# Interface mutations in a nanobody modelled against a bacterial peptidyl-prolyl isomerase

The starting design was a nanobody (VHH) modelled against a bacterial peptidyl-prolyl cis-trans isomerase, which it engaged with all three CDR loops and a stretch of framework.

Target sequence: MTQAKMGDRVKLHFVGKLDDGTIFESSEECLDDACGCDDHAESDCGCGPQPLEFTIGDGDVFAAIEQAVIGMAPGEKRTVRLSAEEAFGERDEDLIFEMSREELPEGLEPEEGEVLELGGESEEEEGFPVWVAQITDDMIVFDGNHPLAGNALNFDLELVEITGQ

Starting nanobody: EVQLVESGGGLVQAGGSLRLSCAASGFTFRNYDMDWYRQAPGKQRVVVASIRFRGGTDYSNSVKGRFTISRDNAKNTVYLQMNSLKPEDTAVYYCAAYNWFSPPSEGYYWGQGTQVTVSS

Structure prediction before any mutation:
């Protein structure tokens, strides 16, 4: 049976989980109610199973995932765990900051969970993405970390198919 | 080279509709989550709609029920259907691409934007 090797193009199902079992992403099942999209001909909701498709060695996925796929045959399943450092990194406390509501630029009306780009007010500087972690009566907490920073990631993998290069 | 190219913007009367498109190339589009952002004059760029690579969607409160994000993996294109447009929706709209299974060192890919202007 052919086994996946460096340079092969593959289709791979995965379920990504945190250590507490929370699923953060899946190729096999929708994670939220958005699959209630209309099934109209003009709308492509796409909520059915959809494996990742990538070439092993191109760096399109985490290195630990590539290493785990090498040697798999179609239909084979494996689980791989990435430390936070191997994944999205440790949380950096310097990327978490608060602004009082009085200090907000006029017209800025952030919502919790919203992603904004801050720090690009000067023409010479690019902004950086932050998300609104918390809103209180007096202040807003912004977080420039990746939402999964500080977490180990667990991927349940299934090799679907080895396709041509 | 990664490219995201928005189109479909323009001038429209309040209450009208527009459909934005974002054509992608240079990466395996079907593996990526896609967002629409908008930047109103003098304001920060903010996300308004997101679609996961499998099709799950999310919307900001300001556009829920009026905007619909969708994707066509065969055409490497993400869409934003904007209905019941308001003058407050006037902005440059950008598409962006990212995923959850690779390091963010290459990070977010951004388009150049398309202008939407909603007149009273």
């Amino acid at each position: 049976m052919t086994q996946a090797k460096m340079g092969d193009r593959v289709k791979l199902h995965f379920v990504g989980k945190l250590d507490d079992g929370t699923i953060f992403e899946s190729s096999e099942e929708c994670l939220d109610d958005a699959c209630g999209c209309d099934d109209h001909a003009e709308s492509d909701c796409g909520c059915g199973p959809q494996p990742l498709e990538f070439t092993i060695g191109d760096g399109d996925v985490f290195a630990a995932i590539e290493q785990a796929v090498i040697g798999m045959a179609p239909g084979e399943k494996r689980t791989v765990r990435l430390s936070a450092e191997e994944a999205f990194g440790e949380r950096d406390e310097d990327l978490i900051f608060e602004m009082s509501r009085e200090e907000l630029p006029e017209g800025l009306e952030p919502e919790e969970g919203e992603v904004l780009e801050l720090g690009g007010e000067s023409e010479e500087e690019e902004g950086f993405p932050v998300w609104v972690a918390q809103i209180t009566d007096d202040m807003i907490v912004f977080d420039g970390n990746h939402p999964l920073a500080g977490n180990a990631l667990n991927f349940d993998l299934e090799l679907v198919e080895i396709t041509g290069q | 080279e990664v490219q995201l190219v928005e189109s479909g913007g323009g001038l429209v009367q309040a209450g009208g509709s527009l459909r934005l498109s974002c054509a992608a190339s240079g990466f395996t589009f079907r593996n990526y989550d896609m967002d629409w952002y908008r930047q109103a004059p003098g304001k920060q760029r903010v996300v308004v709609a997101s679609i996961r690579f499998r099709g799950g969607t999310d919307y900001s409160n300001s556009v829920k029920g009026r905007f619909t994000i969708s994707r066509d993996n065969a055409k490497n294109t993400v869409y934003l259907q904007m209905n019941s447009l308001k003058p407050e929706d006037t902005a440059v709209y950008y598409c962006a691409a990212y995923n959850w299974f690779s390091p963010p060192s290459e990070g977010y890919y951004w388009g150049q934007g398309t202008q939407v202007t909603v007149s009273s």

Residues are numbered sequentially along each chain, without an antibody scheme. Binder F53 (CDR2) and F101 (CDR3) shared a hydrophobic patch formed by target F14 and L52. Nearby, binder N31 (CDR1) and R54 (CDR2) hydrogen-bonded to the target backbone, while binder W100 lay against target E25, H146, P147 and L148. In the framework, R45 and V47 formed main-chain hydrogen bonds with target E117 and V115, respectively.

All structures and binding changes described here were computed by structure prediction, and none was measured. Each variant was made from, and compared with, the best design up to that point, called the working design.

## 1. N31→I/D33→K

N31→I/D33→K was disfavored by the calculation. Binder N31 had rested on target L52 and hydrogen-bonded to the backbone of target E53, a bond that an isoleucine side chain cannot form. Lysine at binder position 33 might have relieved the repulsion between D33 and target E25, but the variant could not be placed reliably, and the two effects were not separated.

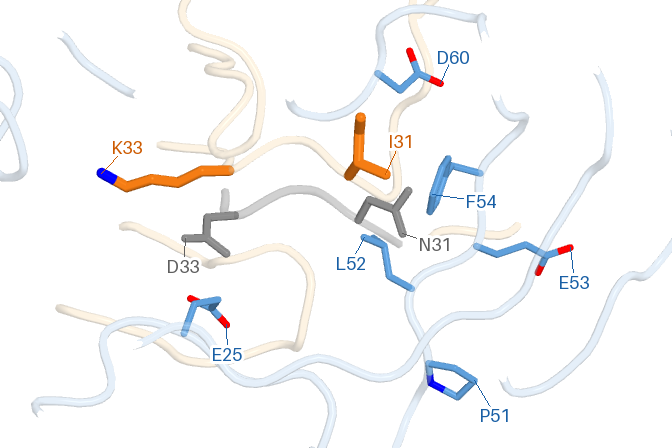
N31→I/D33→K near target E25, L52 and E53, with old side chains gray, new ones orange and target residues blue. The close-ups each come from a single predicted structure, whose polar contacts are dashed; the discussion ignores those that don't recur across predictions.

## 2. D33→K/F101→L

The calculation disfavored D33→K/F101→L. The charge beside target E25 was again reversed, this time with a smaller side chain replacing binder F101, whose contacts had included target F14, L52 and V61. No dependable model of the complex emerged to show which mutation was responsible.

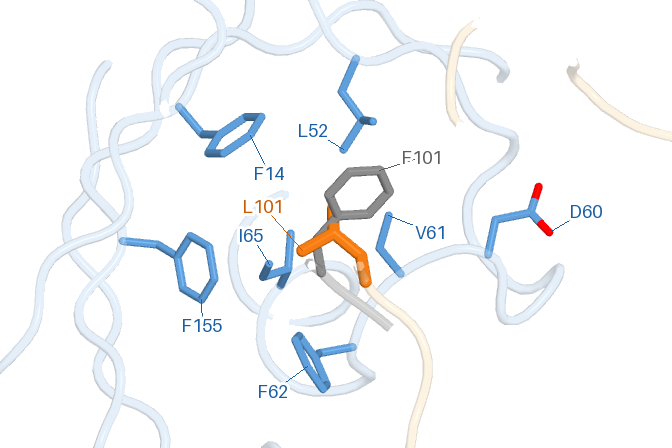
F101→L among target F14, L52, V61 and F62.

## 3. G55→W/F101→R

G55→W/F101→R was disfavored relative to the working design, and its binding mode was uncertain. Binder G55 had only grazed target C45, G46 and C47. A bulky tryptophan may have crowded that loop, or arginine may have brought an unpaired charge into the hydrophobic site of binder F101.

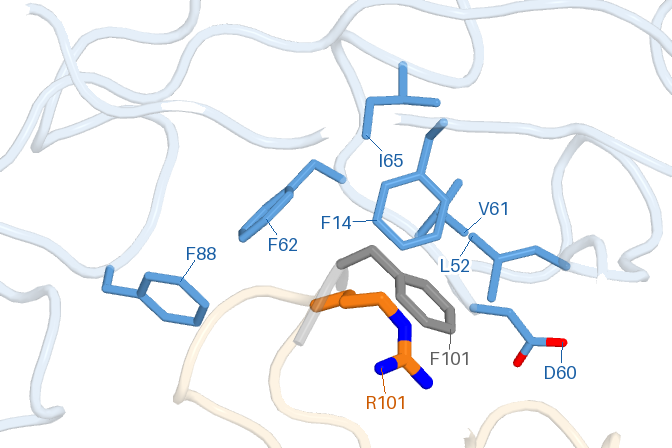
F101→R beside target F14, L52, V61 and F62.

## 4. F53→L/T57→K/N99→K

The combination F53→L/T57→K/N99→K was disfavored, with no trustworthy placement on the target. Binder F53 had covered target F14, E25, S27 and L52, whereas binder T57 had no persistent partner and N99 only brushed target D60. Loss of aromatic surface is a plausible cause, although the lysines may have contributed.

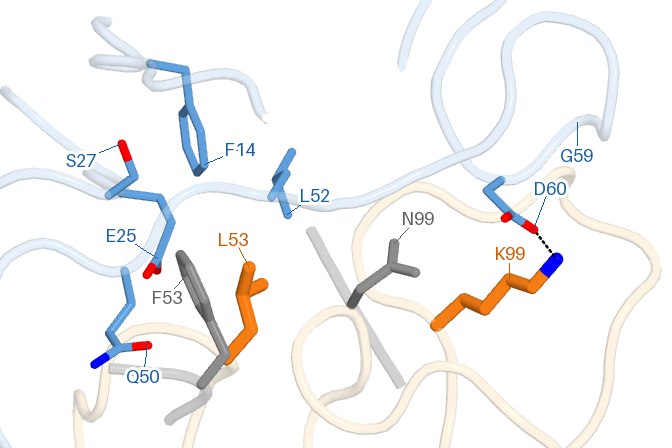
F53→L and N99→K with target F14, E25, L52 and D60.

## 5. F53→W/F101→L

F53→W/F101→L was strongly favored by the calculation and became the working design. Binder W53 retained the contacts of phenylalanine, added packing against target Q50 and hydrogen-bonded to target E25. An indole offers both a broad nonpolar face and an NH donor, which would suit a hydrophobic patch with an acidic edge. Binder L101 kept the main-chain hydrogen bond to target F62 and exchanged packing on target F14 for F62 and F155.

Elsewhere, binder R52 gained a salt bridge to target E25, and binder T28 and N99 gained hydrogen bonds to target R9 and the D60 backbone, respectively. Binder W100 lost contact with target H146 and L148. Because the mutations arrived together, the gain belongs to the pair.

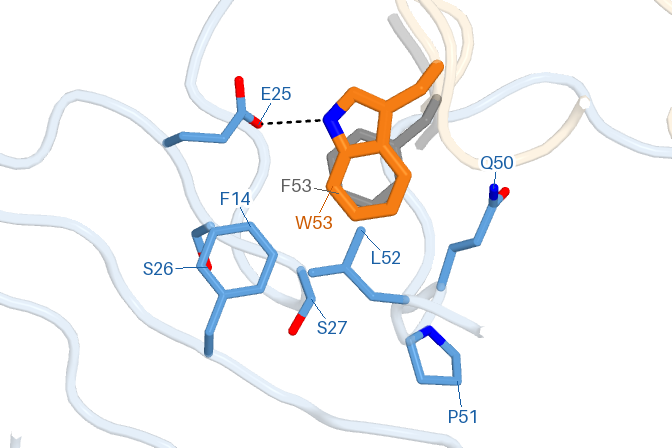
F53→W among target F14, E25, S27, Q50 and L52.

## 6. N31→P/W53→Y/L101→I

The calculation strongly disfavored N31→P/W53→Y/L101→I and gave no reliable complex. Proline removed the binder amide that had reached the backbone of target E53, and tyrosine may not have reproduced the indole's bond to target E25. Isoleucine also changed the shape presented to target V61 and F62. Any of these could have mattered.

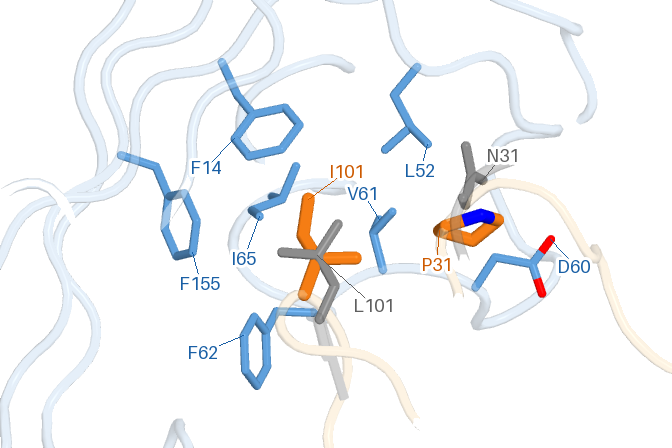
L101→I and N31→P near target F14, L52, V61 and F62.

## 7. W100→L

The single mutation W100→L was favored and was carried forward. Binder W100 had packed against target F14 and E25, whereas leucine only skimmed these residues and target F88. Its neighbor, binder L101, gained contact with target F14. The smaller side chain may therefore have helped by giving L101 room to settle against the hydrophobic patch.

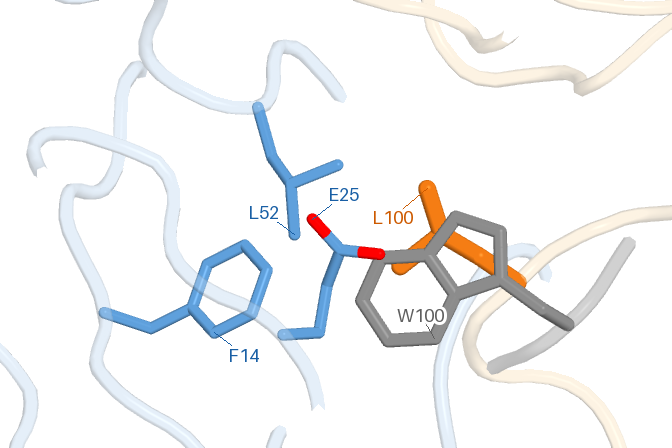
W100→L beside target F14, E25 and L52.

## 8. T28→V/L101→P

T28→V/L101→P was heavily disfavored. Binder P101 still met target F62, but the packing that leucine had made with target F14, L52, V61 and F155 disappeared. Valine lacked the hydroxyl of binder T28, which in this working design had hydrogen-bonded to target D60, and a bond from binder N61 to target E111 was also lost. New contacts with target L108 and E25 evidently did not compensate.

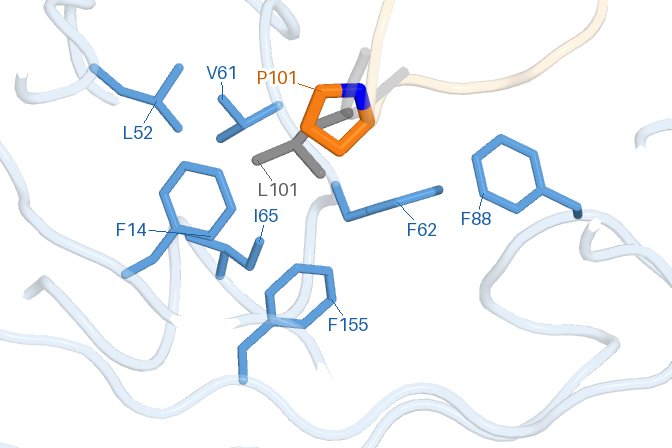
L101→P among target F14, L52, V61, F62 and F155.

## 9. S102→L

The calculation was indifferent to S102→L, and the mutation was not retained. Binder S102 had hydrogen-bonded to the backbone of target D60, while leucine instead lay against target D60 and V61. A polar contact appears to have been traded for packing of similar value.

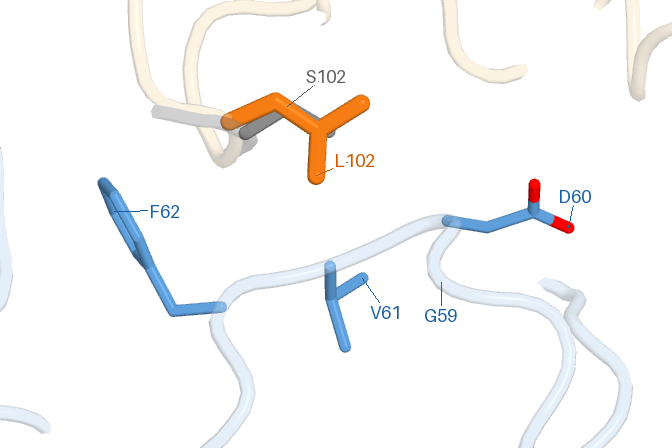
S102→L alongside target G59, D60, V61 and F62.

## 10. W53→N/G56→V

W53→N/G56→V was strongly disfavored, leaving the nanobody without a well-defined position. Asparagine can donate a hydrogen bond but is probably too small to span target F14, S27, Q50 and L52 as binder W53 had. Valine may also have restricted CDR2 at G56, which had lightly touched target A34 and C35.

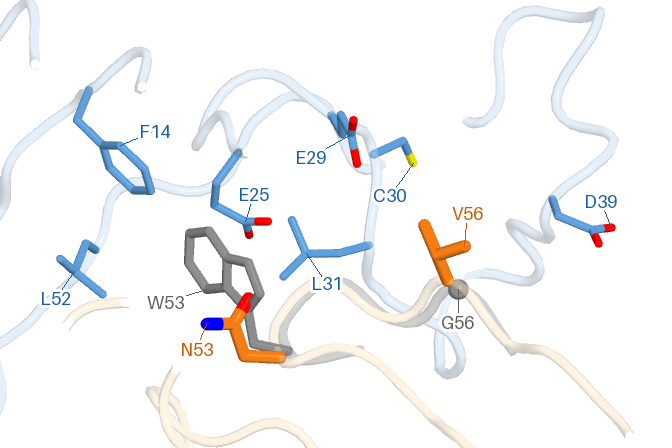
W53→N/G56→V with target F14, E25, E29 and L52.

## 11. G56→Q/Y98→R/N99→M

The calculation favored G56→Q/Y98→R/N99→M, and all three mutations entered the working design. Binder M99 packed against target D60 in place of asparagine's hydrogen bond to that residue's backbone. Binder Q56 scarcely reached target A34, and R98 had no stable partner, although Y98 had hydrogen-bonded to target H146.

Binder R30 also lost its salt bridge to target E53, and binder R54 lost packing on target E28 and a bond to the E29 backbone. These changes, mostly losses, do not explain the improvement.

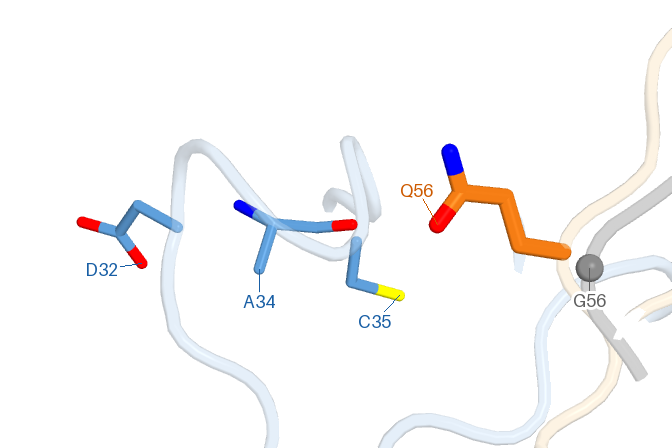
G56→Q near target D32, A34 and C35.

## 12. M99→R/L101→V

M99→R/L101→V was disfavored by a wide margin. Binder R99 formed a salt bridge with target D60, binder R30 regained its bridge to target E53, and V101 kept all of leucine's partners. The contacts thus offer no clear explanation, although the shorter valine may have filled the hydrophobic site less completely. Additional salt bridges did not guarantee better predicted binding.

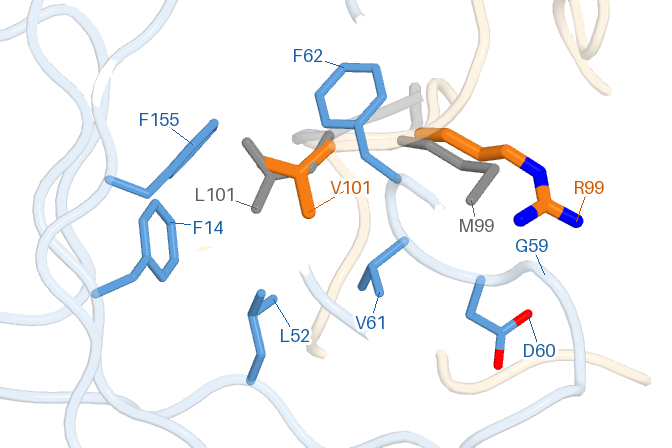
L101→V and M99→R with target F14, D60, F62 and F155.

## 13. R54→I/L101→A

The calculation strongly disfavored R54→I/L101→A and could not settle on a binding mode. Binder R54 had hydrogen-bonded to the backbone of target S26, E28 and G48, a role that isoleucine's side chain cannot fill. Alanine removed most of the binder side chain facing target F14, V61, F62 and F155. Both a polar and a hydrophobic anchor were probably compromised.

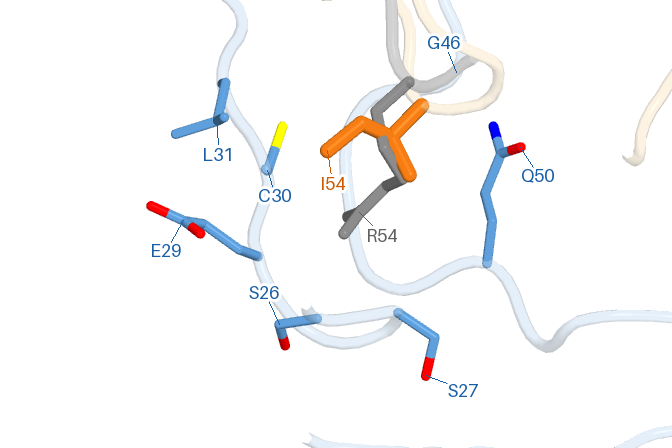
R54→I near target S26, S27, E29 and G46.

## 14. T28→H/N31→I

T28→H/N31→I was sharply disfavored, and no credible complex resulted. In the working design, binder T28 hydrogen-bonded to target R9 and binder N31 to the backbone of target E53. Replacing both small polar residues may have loosened the attachment of CDR1.

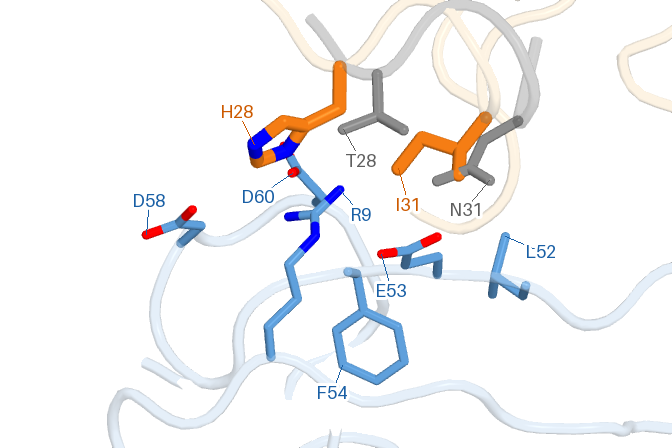
N31→I and T28→H beside target R9, L52 and E53.

## 15. Q56→L/L101→I

Q56→L/L101→I was disfavored by the calculation. Binder I101 kept leucine's contacts and added target L52, while binder L56 made only glancing contact with target D44, C45 and G46. Binder R30 and L100 gained contacts, but binder W53, M99 and P104 lost packing on target E25, D60 and H146, respectively. Branching closer to the backbone at position 101 may have shifted the surrounding interface, though its effect was not isolated.

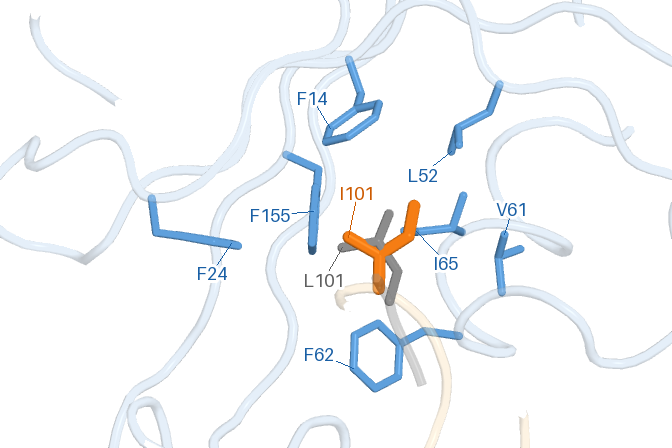
L101→I among target F14, L52, V61, F62 and F155.

## 16. T28→W/N31→I/Q56→L

The calculation heavily disfavored T28→W/N31→I/Q56→L, and its placement on the target was unreliable. Larger, more hydrophobic residues replaced the CDR1 side chains that had bonded to target R9 and E53. Binder Q56 had been peripheral, so CDR1 seems the likelier source of the loss, consistent with the earlier variants containing N31→I.

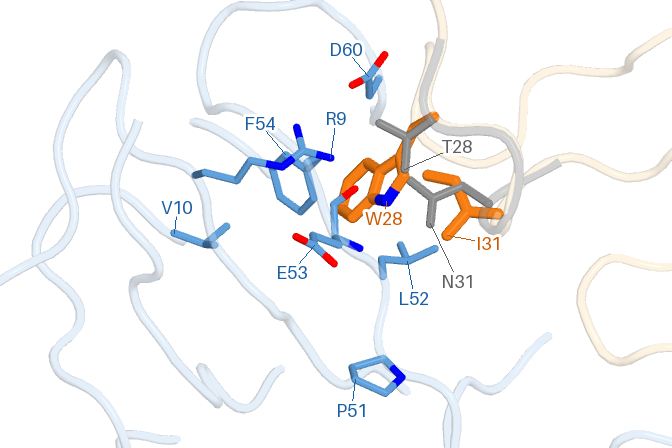
T28→W and N31→I near target R9, L52 and E53, with the variant laid onto the earlier design's pose.

## 17. T28→N/G55→K

T28→N/G55→K was neither favored nor disfavored, and the working design was kept. Binder N28 preserved the hydrogen bond to target R9 and added one to target D60. Binder K55 rested against target G46, while the adjacent R54 lost its bond to the backbone of target E28. The gains and the loss may have roughly cancelled.

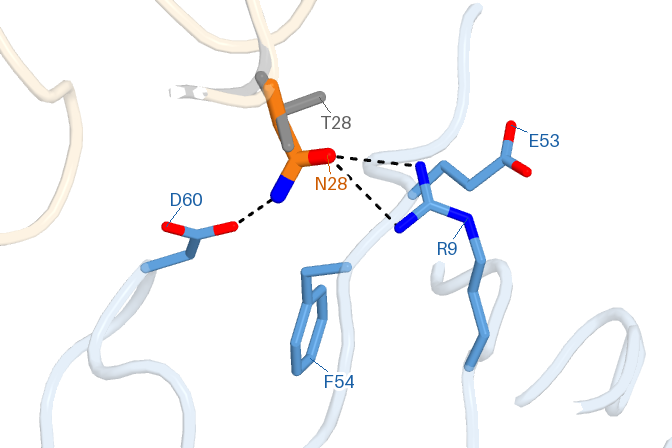
T28→N with target R9, E53, F54 and D60.

## 18. N31→F/M99→I

N31→F/M99→I was strongly disfavored and yielded no convincing arrangement of the two proteins. Phenylalanine, like isoleucine and proline, could not supply the side-chain hydrogen bond from binder position 31 to the backbone of target E53. Replacing the flexible binder M99 with a branched residue beside target D60 may have added to the cost.

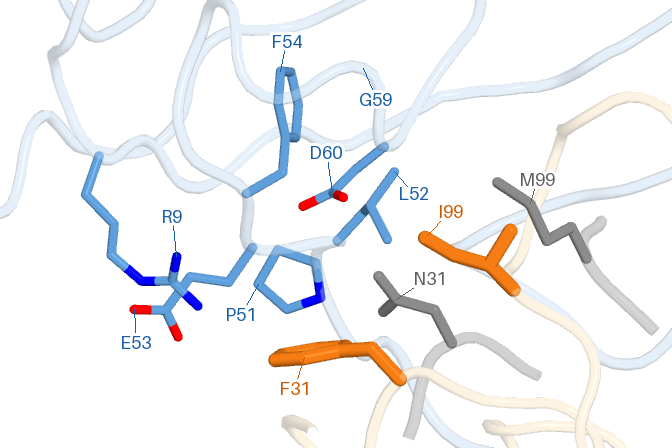
N31→F/M99→I near target L52, E53, G59 and D60.

## The best design and the target's preferences

The best design was variant 11, which differed from the start by F53→W/G56→Q/Y98→R/N99→M/W100→L/F101→L. It was strongly favored over the starting design, and its interface was predicted with moderate confidence.

Final nanobody: EVQLVESGGGLVQAGGSLRLSCAASGFTFRNYDMDWYRQAPGKQRVVVASIRWRGQTDYSNSVKGRFTISRDNAKNTVYLQMNSLKPEDTAVYYCAARMLLSPPSEGYYWGQGTQVTVSS

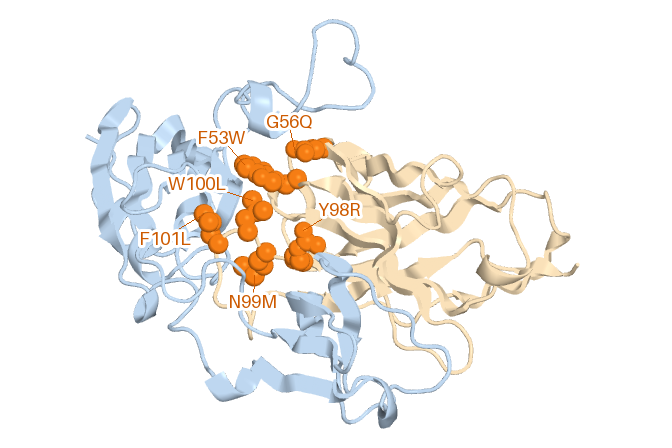
The whole final complex, with the target pale blue, the binder pale orange and side chains that differ from the start as orange spheres.

The predictions favored a binder that covers the target's hydrophobic surface from two loops. Tryptophan at binder position 53 spanned target F14 and L52 while bonding to E25, and leucine at 101 fitted against target F14, V61, F62 and F155. With that pair in place, leucine was preferred to tryptophan at 100, the only improvement traced to a single mutation.

Around this core, the favored design used polar side chains: binder N31 and R54 for the target backbone, R52 for target E25, and T28 for target R9. Framework R45 and V47 maintained their backbone pairing with the target strand but were never varied. Binder position 102 tolerated leucine, and positions 28 and 55 jointly tolerated asparagine and lysine.

The predictions argue against nonpolar replacements for binder N31 or R54, smaller residues at 53, and charged, shortened, β-branched or proline residues at 101. These cautions are inferences from combined mutations, but together they favor a closely fitting hydrophobic core bordered by hydrogen bonds to the target backbone.